Biochemist: The target is a DUF2690 domain-containing protein from Streptomyces, and the binder is a 75-residue minibinder.
Target sequence: MAAVAAAVVIAALSVRGPGTGQPTSLASPGLDPAPGCQGKACDGKDPDHMFCGLPGRVDSLGPQHRTGTGASVEFRYSKECAAAWGRIWHSKVGDAIEVSAPGDRPRRVVIRDTADTGVYRFTPMVGGPDRTNLRLCFIPAGGTGRECFDS
Starting binder sequence: MDKYIVKAYDENGKELFEIIIISYTKGARKRVEEIIAYVVSKASLAENMGFELLHDFKLYLKRHGIPYSLELRYK

Structure prediction before any mutation:
């Protein structure tokens, strides 16, 4: 019953005039594209470019983890793409995360500039994984205090 | 250029954050409003809600070829 309740009351305030915002589309604006890959074919690909990360196509795989430096990291999984990746937010320049399946090379993203620290960043995907057998590692800027989490 | 401000409030009316969207394409206002309505309708209450909204606005603005800037401000 965790009610950290943020009721989203959206006043869509158009400065240039009233967008009288009856939501005329509870459906996606325009057709969402088909996923760009499935399974092993997603290996090493960007989840956003492949449309695996659209709303409704992706869920958390397990809990969010807060790192010792205050970053947040999490496994993501898309059933439509049959692929997993890591995401990071609250990062600092120089932070990195890696996601890996046994026997495969890690998929890594490094936070390279300040603009990246204010958004989600994603690893490339692991395609067709065993969801119960993934590892997500956080590598803080400066390299001390690597923290790893199992799916 | 058009400017949109999406504000989020807690159940007591305290503003939690805002997202400022600037669109640089003439004639895109209806599409941007549709994107805002859709993304907001899919939002989940969570600590990371601001990041989630920011990411989803980026995805749909980019998908529809709308030049934009986005800014998330916490209160």
């Amino acid at each position: 019953m965790a009610a950290v309740a943020a009721a989203v009351v959206i006043a869509a305030l158009s400065v240039r005039g009233p967008g009288t915002g009856q939501p005329t589309s509870l459906a996606s604006p325009g057709l969402d594209p088909a996923p760009g890959c499935q399974g092993k074919a997603c290996d090493g690909k960007d989840p956003d470019h492949m449309f695996c990360g659209l709303p409704g196509r992706v869920d958390s795989l397990g809990p969010q983890h807060r790192t010792g430096t205050g970053a947040s990291v999490e496994f993501r999984y898309s059933k439509e793409c049959a692929a997993a990746w890591g995401r990071i937010w609250h990062s600092k320049v120089g932070d990195a995360i890696e996601v890996s399946a046994p026997g495969d090379r890690p998929r890594r993203v490094v936070i390279r500039d300040t603009a990246d620290t204010g958004v989600y960043r994603f690893t490339p995907m692991v395609g067709g994984p065993d969801r119960t057998n993934l590892r997500l590692c956080f590598i803080p800027a400066g390299g001390t205090g690597r923290e790893c989490f199992d799916s | 250029m058009d400017k949109y401000i999406v504000k989020a409030y807690d159940e007591n009316g305290k503003e939690l954050f805002e997202i400022i969207i600037i669109s640089y394409t003439k004639g895109a206002r209806k599409r941007v409003e549709e994107i805002i309505a859709y993304v907001v309708s899919k939002a989940s209450l969570a600590e990371n809600m601001g990041f989630e909204l920011l990411h989803d606005f980026k995805l749909y603005l980019k998908r529809h070829g709308i030049p934009y800037s986005l800014e998330l401000r916490y209160k």
Every structure and binding effect discussed here is computed, not measured in a laboratory. The first round makes three replacements in the binder: K7→M, A8→D and R29→N. K7 and A8, on strand 1, lie lightly against the target's V9, with K7 also near I10, A11 and L13; R29, on helix 1, only grazes S14 and G19. Does the trio improve binding, or is it a liability?

Structural biologist: It's a liability, and a large one by prediction. The model gives no trustworthy placement for the new side chains, so contacts can't explain the loss. D8 would put a charge beside nonpolar target residues, a plausible cost, but the three changes aren't separated. The starting design remains the incumbent.

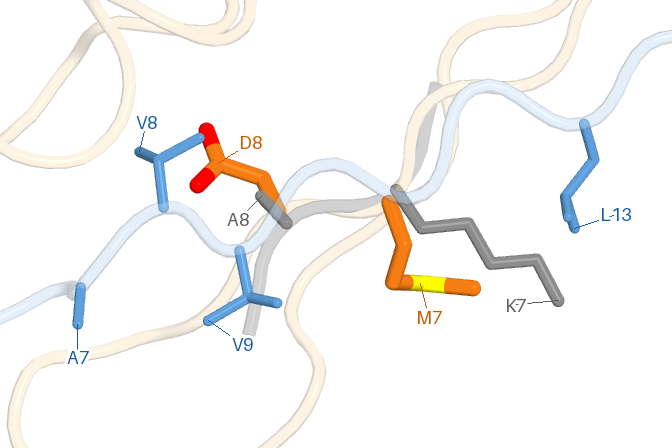
K7→M and A8→D laid onto the earlier design's pose, near the target's A7, V8, V9 and L13; old side chains are gray, new ones orange and target residues blue. Only one of the repeated predictions is pictured each time, with dashes for its possible hydrogen bonds; a bond that most other predictions lack is treated as absent in the text.

Biochemist: Next, R29→H alone. The arginine's contact with the target's S14 and G19 is slight. Is binding enhanced by this variant?

Structural biologist: No, it's predicted to be essentially unaltered. H29 now rests on the target's T20, and the binder's Y38 gains a hydrogen bond to D32. Perhaps the edge of the interface simply has little at stake here. The incumbent stays.

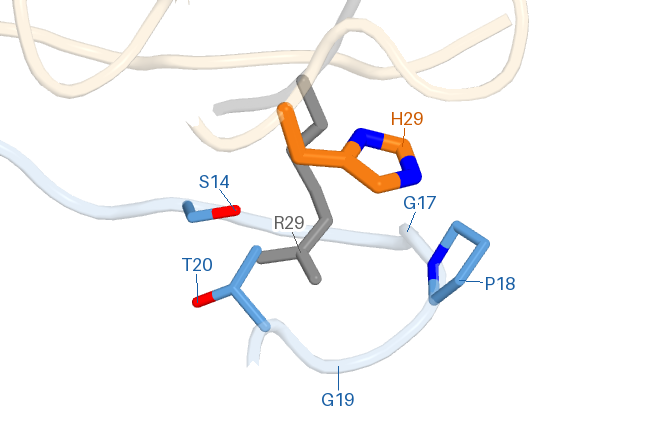
R29→H beside the target's S14, G17, P18, G19 and T20.

Biochemist: Now R63→Y, on helix 2. R63 hydrogen-bonds to the backbone of the target's L31 and lies against P33. What is the net effect on binding?

Structural biologist: A net gain, according to the predictions. Y63 gives up that hydrogen bond but covers L31, D32, P33 and F51. The likely reason is that an aromatic ring suits this largely nonpolar patch better than a charged chain. As the only replacement, it earns the credit, and Y63 is carried forward.

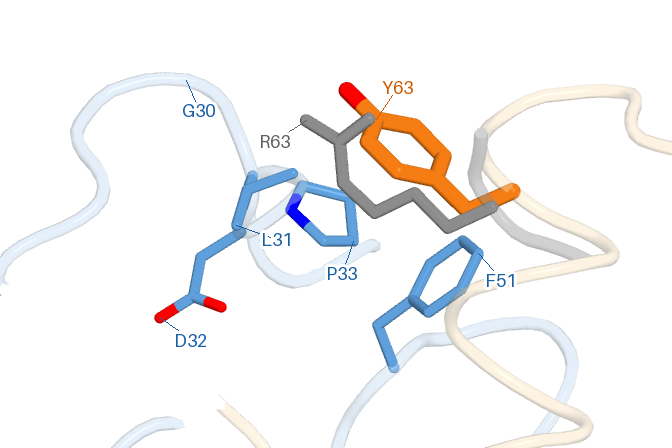
R63→Y at the target's G30, L31, D32, P33 and F51.

Biochemist: With Y63 in the incumbent, the next round combines A8→S, E52→V and Y63→F. A8 is lightly placed near V8, V9 and I10. E52, on helix 2, forms salt bridges with the target's R76 and R87 and both bonds to and packs against Y120. Y63 has the contacts you just described. Does this set make the binder stick better?

Structural biologist: No, it's expected to make binding worse. V52 keeps only the packing on Y120, F63 retains P33 and F51, and S8 shifts to slight contact with A6 and A7. Losing E52's charge pairing is a likely cost, though the pose also moves and the round can't isolate it. The incumbent is unchanged.

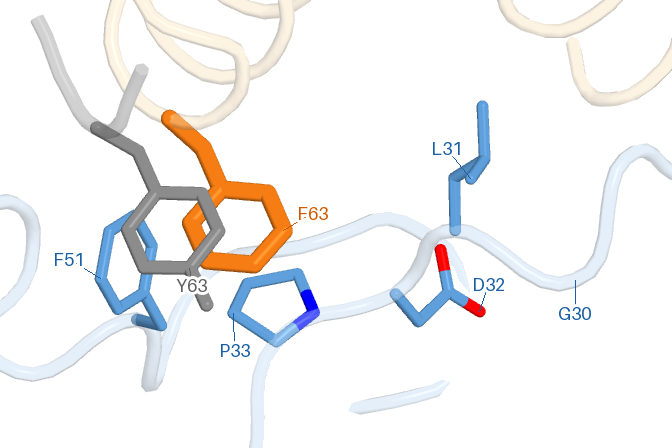
Y63→F near the target's G30, L31, D32, P33 and F51.

Biochemist: K42→R, F51→R and L53→F come together next. K42 sits on the target's P55; F51, on helix 2, nestles among W89, H90, G118, V119 and Y120; L53 hardly meets I10. Improvement or liability?

Structural biologist: A liability, by prediction. R42 still covers P55, but F53 finds no lasting partner. R51 keeps W89 and Y120 and hydrogen-bonds to G118's backbone, while losing H90 and V119. Putting charge where an aromatic side chain sat may be costly, but the bundle leaves that unproven. The incumbent holds.

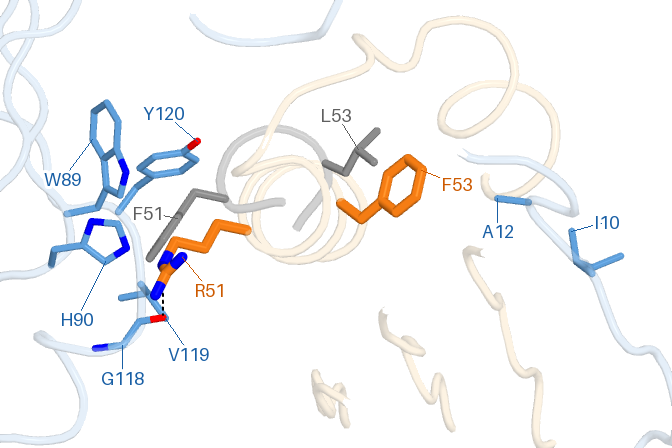
F51→R and L53→F around the target's I10, A12, W89, H90, G118, V119 and Y120.

Biochemist: E34→F, D56→H and Y60→R are next. E34 skims L31, D56 covers P55, and Y60 packs against L31, D32, L54 and P55 while hydrogen-bonding to D32. Is binding enhanced?

Structural biologist: No, the model has it essentially unaltered. F34 reaches the target's P29, H56 keeps P55, and R60 exchanges its predecessor's broad packing for a salt bridge with D32. That opposite-charge pairing may offset the lost packing. The incumbent doesn't change.

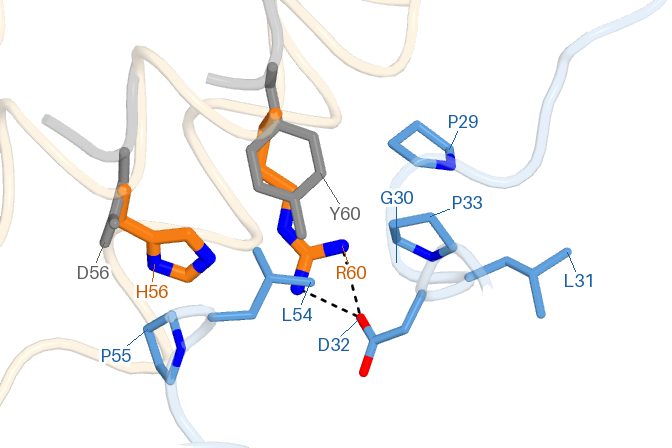
D56→H and Y60→R near the target's P29, G30, L31, D32, P33, L54 and P55.

Biochemist: Y63→K now tests a single position. The tyrosine covers the target's L31, D32, P33 and F51. What is the net effect?

Structural biologist: A net loss in predicted binding. K63 hydrogen-bonds to L31's backbone and still touches P33, but no longer covers F51. The flexible, charged chain probably replaces the ring's nonpolar contact poorly, even with a hydrogen bond in return. Y63 stays in the incumbent.

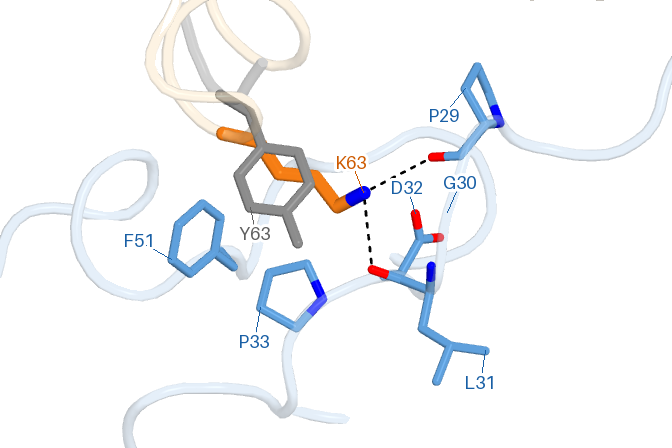
Y63→K near the target's P29, G30, L31, D32, P33 and F51.

Biochemist: L59→I, also on helix 2, is another single replacement. L59 packs on the target's D48 and L54. Does it make the binder stick better?

Structural biologist: No, binding is predicted to stay roughly where it was. I59 keeps both contacts and adds F51. The two side chains are similar in size and equally nonpolar, which probably explains the tolerance. The incumbent keeps L59.

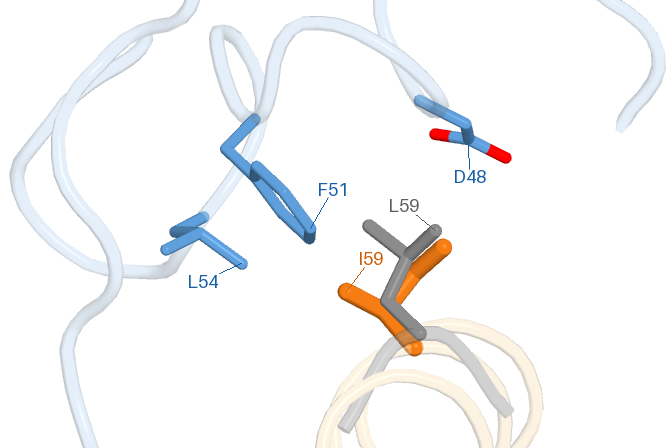
L59→I against the target's D48, F51 and L54.

Biochemist: Consider E11→D, L16→Y and Y63→V. E11 pairs backbone to backbone with the target's A7, L16 packs on V8, and Y63 covers its usual four residues. Improvement or liability?

Structural biologist: Neither; the prediction is neutral. D11 and Y16 are left with only slight contacts, to A6 and A7 respectively. V63 is smaller but still meets P33 and F51, so retained nonpolar contact may help. The incumbent remains.

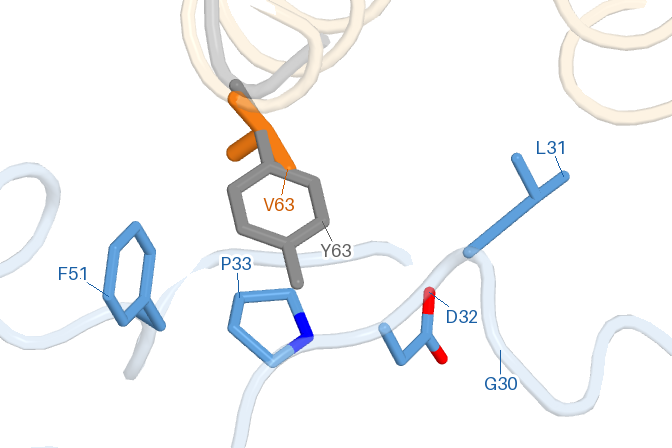
Y63→V near the target's G30, L31, D32, P33 and F51.

Biochemist: Y38→W, V40→I and Y60→D follow. On helix 1, Y38 packs on L31 and V40 on I10; on helix 2, Y60 packs on L31, D32, L54 and P55 and hydrogen-bonds to D32. Is binding enhanced?

Structural biologist: No, it's predicted to be greatly diminished. The model can't place the new side chains reliably, so there are no contacts to interpret. D60 would bring an acid near the target's acidic D32, and repulsion is a reasonable suspicion, but the other replacements could contribute. The incumbent stands.

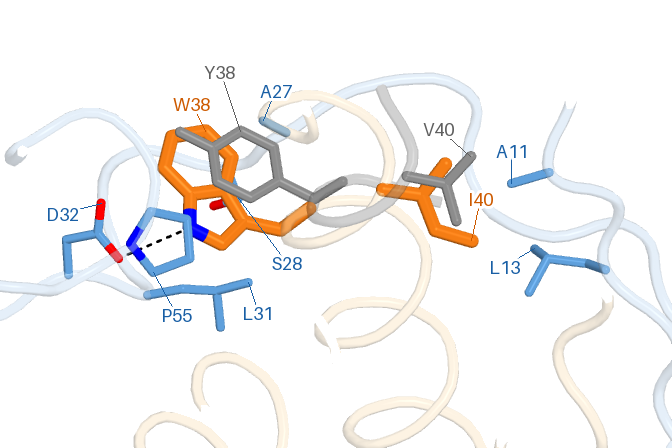
Y38→W and V40→I near the target's A11, L13, A27, S28, L31, D32 and P55.

Biochemist: L45→I sits in the loop before helix 2, where the leucine packs on the target's V8. What is its net effect?

Structural biologist: No net effect is predicted. I45 makes the same contact, as might be expected of a nonpolar side chain of equal size. L45 remains in the incumbent.

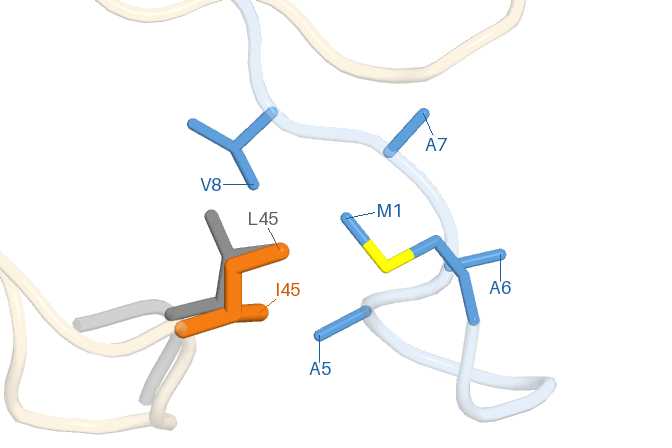
L45→I near the target's M1, A5, A6, A7 and V8.

Biochemist: H55→G removes a helix 2 side chain that hydrogen-bonds to the target's D48 and packs on D48, Y120 and F122. Does the binder stick better?

Structural biologist: No, predicted binding becomes much worse. G55 has no side chain to replace those contacts, and E52's salt bridge with R76 also disappears. Since this is the only replacement, the loss traces to removing H55, probably through its missing polar and aromatic contacts. The incumbent retains it.

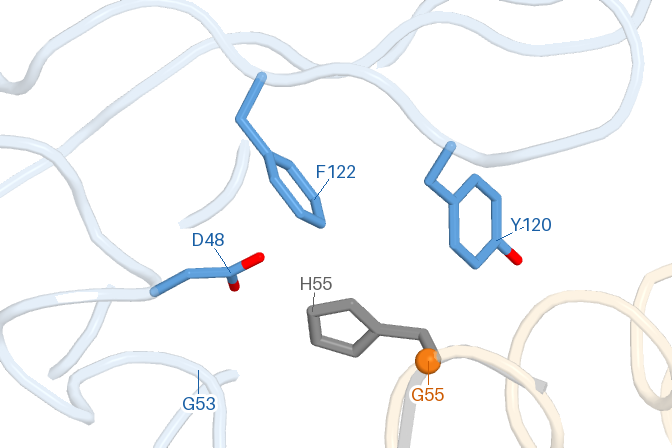
H55→G beside the target's D48, G53, Y120 and F122.

Biochemist: A8→Y enlarges a strand 1 side chain that only brushes V8, V9 and I10. Improvement or liability?

Structural biologist: Neither; it's modelled as neutral. Y8 settles against nothing on the target, so its added size seems to bring no benefit. I5's backbone pairing with L13 is lost too, without a predicted penalty. The incumbent keeps A8.

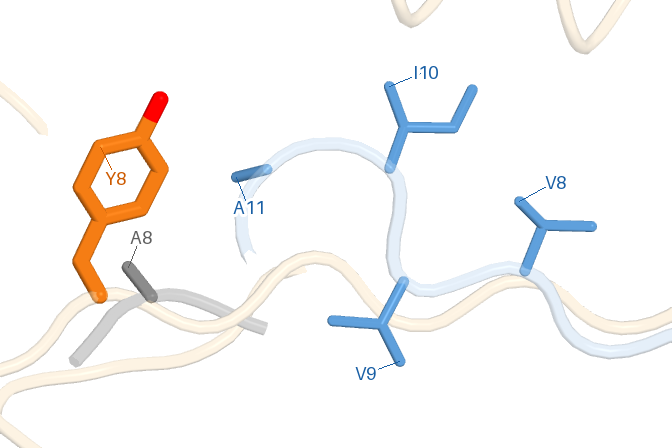
A8→Y near the target's V8, V9, I10 and A11.

Biochemist: K7→W, S41→H and F51→L form the next set. K7 pairs through its backbone with the target's A11, S41 lightly meets S25 and L26, and F51 fills its site among W89, H90, G118, V119 and Y120. Is binding enhanced?

Structural biologist: No, it's predicted to be essentially unaltered. W7 packs on S14, H41 has no stable contact, and L51 keeps W89 and Y120. Leucine's nonpolar character may preserve enough there, though other changes could be compensating. The incumbent is unchanged.

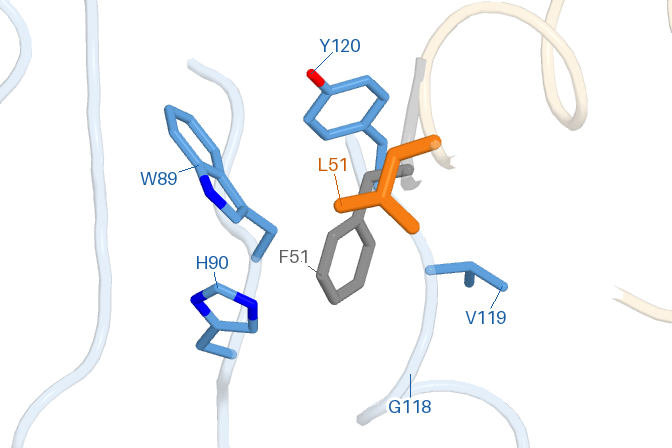
F51→L among the target's W89, H90, G118, V119 and Y120.

Biochemist: Next come K3→L, L16→F and R29→L. K3 packs on the target's V15, L16 on V8, and R29 lies against R16, which carries the same charge. What is the net effect?

Structural biologist: No net effect, by prediction. L3 holds V15, F16 moves to V4, and L29 just touches S14 and R16. Relieving the like charges might balance the loss of E52's salt bridge with R76, but that is uncertain. The incumbent stays.

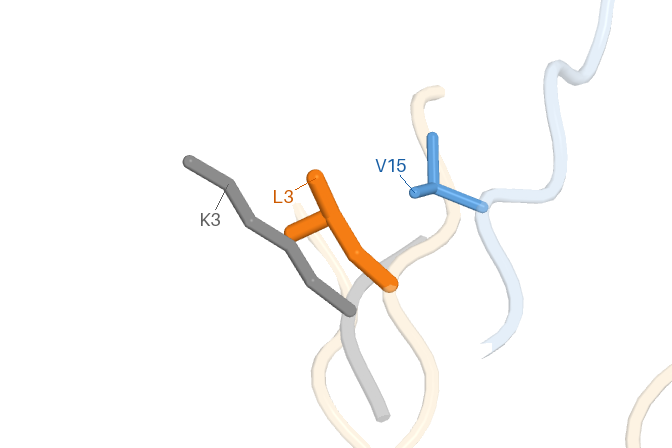
K3→L at the target's V15.

Biochemist: Now Y9→W, D56→W and Y63→F. Y9 pairs with and packs on the target's V9, D56 packs on P55, and Y63 covers L31, D32, P33 and F51. Does this make the binder stick better?

Structural biologist: No, binding is expected to stay about the same. W9 has only faint contact with A7 and I10. W56 keeps P55 and hydrogen-bonds to G53's backbone, while F63 retains P33 and F51. Those nonpolar contacts may offset the weaker strand contact. The incumbent holds.

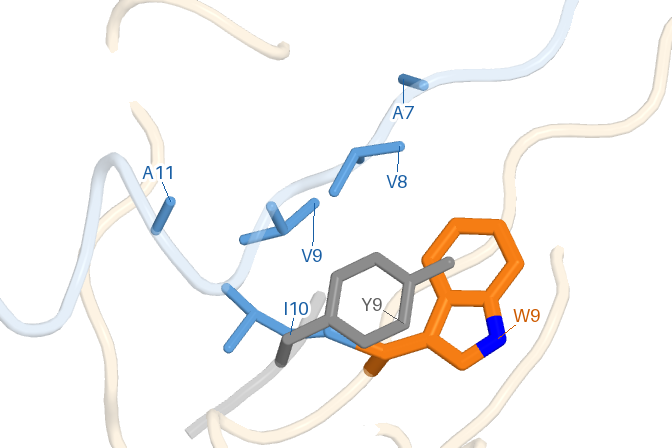
Y9→W near the target's A7, V8, V9, I10 and A11.

Biochemist: L45→P, D56→N and H64→Y are combined next. L45 packs on V8, D56 on P55, and H64, on helix 2, both packs on L31 and hydrogen-bonds to its backbone. Improvement or liability?

Structural biologist: It's predicted to improve binding. P45 only skims I10, N56 keeps P55, and Y64 preserves both interactions with L31. The pose shifts, bringing the binder's D2 and Y4 onto P18, with Y4 also on G17. Y64's larger aromatic surface may help, but no single change can claim the gain. All three join Y63 in the new incumbent.

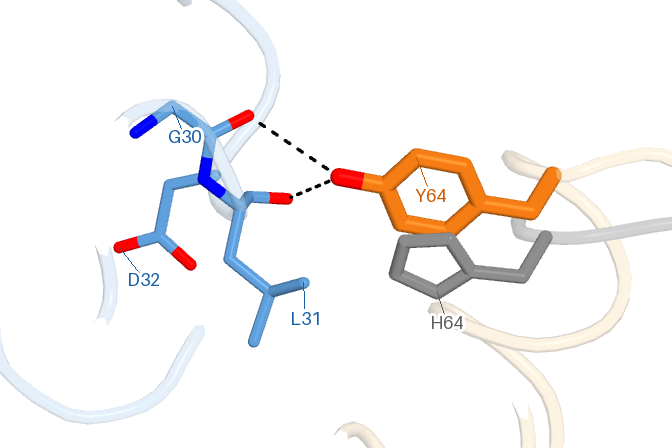
H64→Y near the target's G30, L31 and D32.

Biochemist: On that incumbent, A8→S is tried alone. A8 now lies lightly near I10, A12 and L13. Is binding enhanced?

Structural biologist: No, it's predicted to be essentially unaltered. S8 grazes V8, V9 and I10, and the shifted pose loses the D2 and Y4 contacts. Those losses would suggest a cost, so the contacts don't explain the neutral result. The incumbent keeps A8.

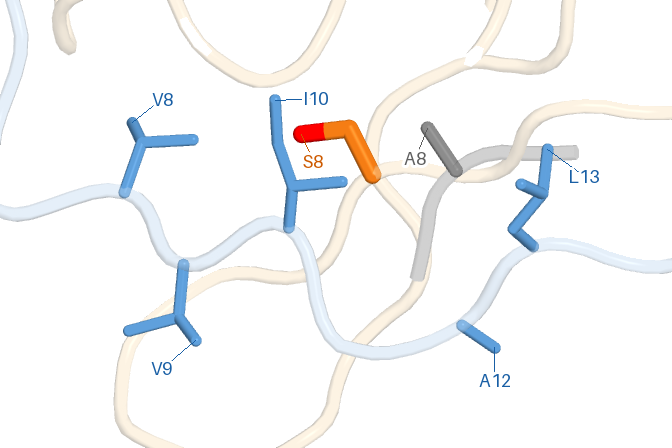
A8→S near the target's V8, V9, I10, A12 and L13.

Biochemist: Which design is the overall best?

Structural biologist: The incumbent from the L45→P, D56→N and H64→Y round, which also carries R63→Y. It's predicted to be far better than the start, with a confidently modelled interface.
Final binder sequence: MDKYIVKAYDENGKELFEIIIISYTKGARKRVEEIIAYVVSKASPAENMGFELLHNFKLYLKYYGIPYSLELRYK

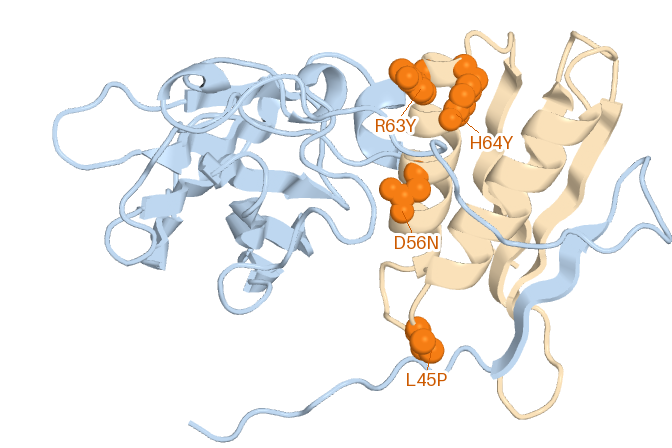
The whole final complex, with the target pale blue, the binder pale orange and the side chains that differ from the start shown as orange spheres.

Biochemist: What does this target want from a binder?

Structural biologist: The predictions favor helix 2 as the anchor. Keep H55 for D48, Y120 and F122; removing its side chain is the clearest single liability. At 63, favor tyrosine over arginine or lysine. Phenylalanine and valine are tolerated in some combinations, so nonpolar contact with P33 and F51 seems more important than a hydrogen bond to L31.

At 51, favor a large nonpolar side chain for W89 and Y120, and be wary of arginine. Keep an acid at 52 to face R76 and R87. At 60, tyrosine suits D32 and its nonpolar neighbors; arginine may substitute, but an acid is a risk. The evidence at these three positions comes from combined changes, so it's less certain. Tyrosine at 64 is favored only as part of its successful trio.

Position 59 accepts leucine or isoleucine, and 56 accepts several side chains against P55. On strand 1, backbone pairing can shift along the target without a clear penalty. Alanine, serine and tyrosine all serve at 8, but avoid aspartate there as a precaution, since its failure came in a bundle.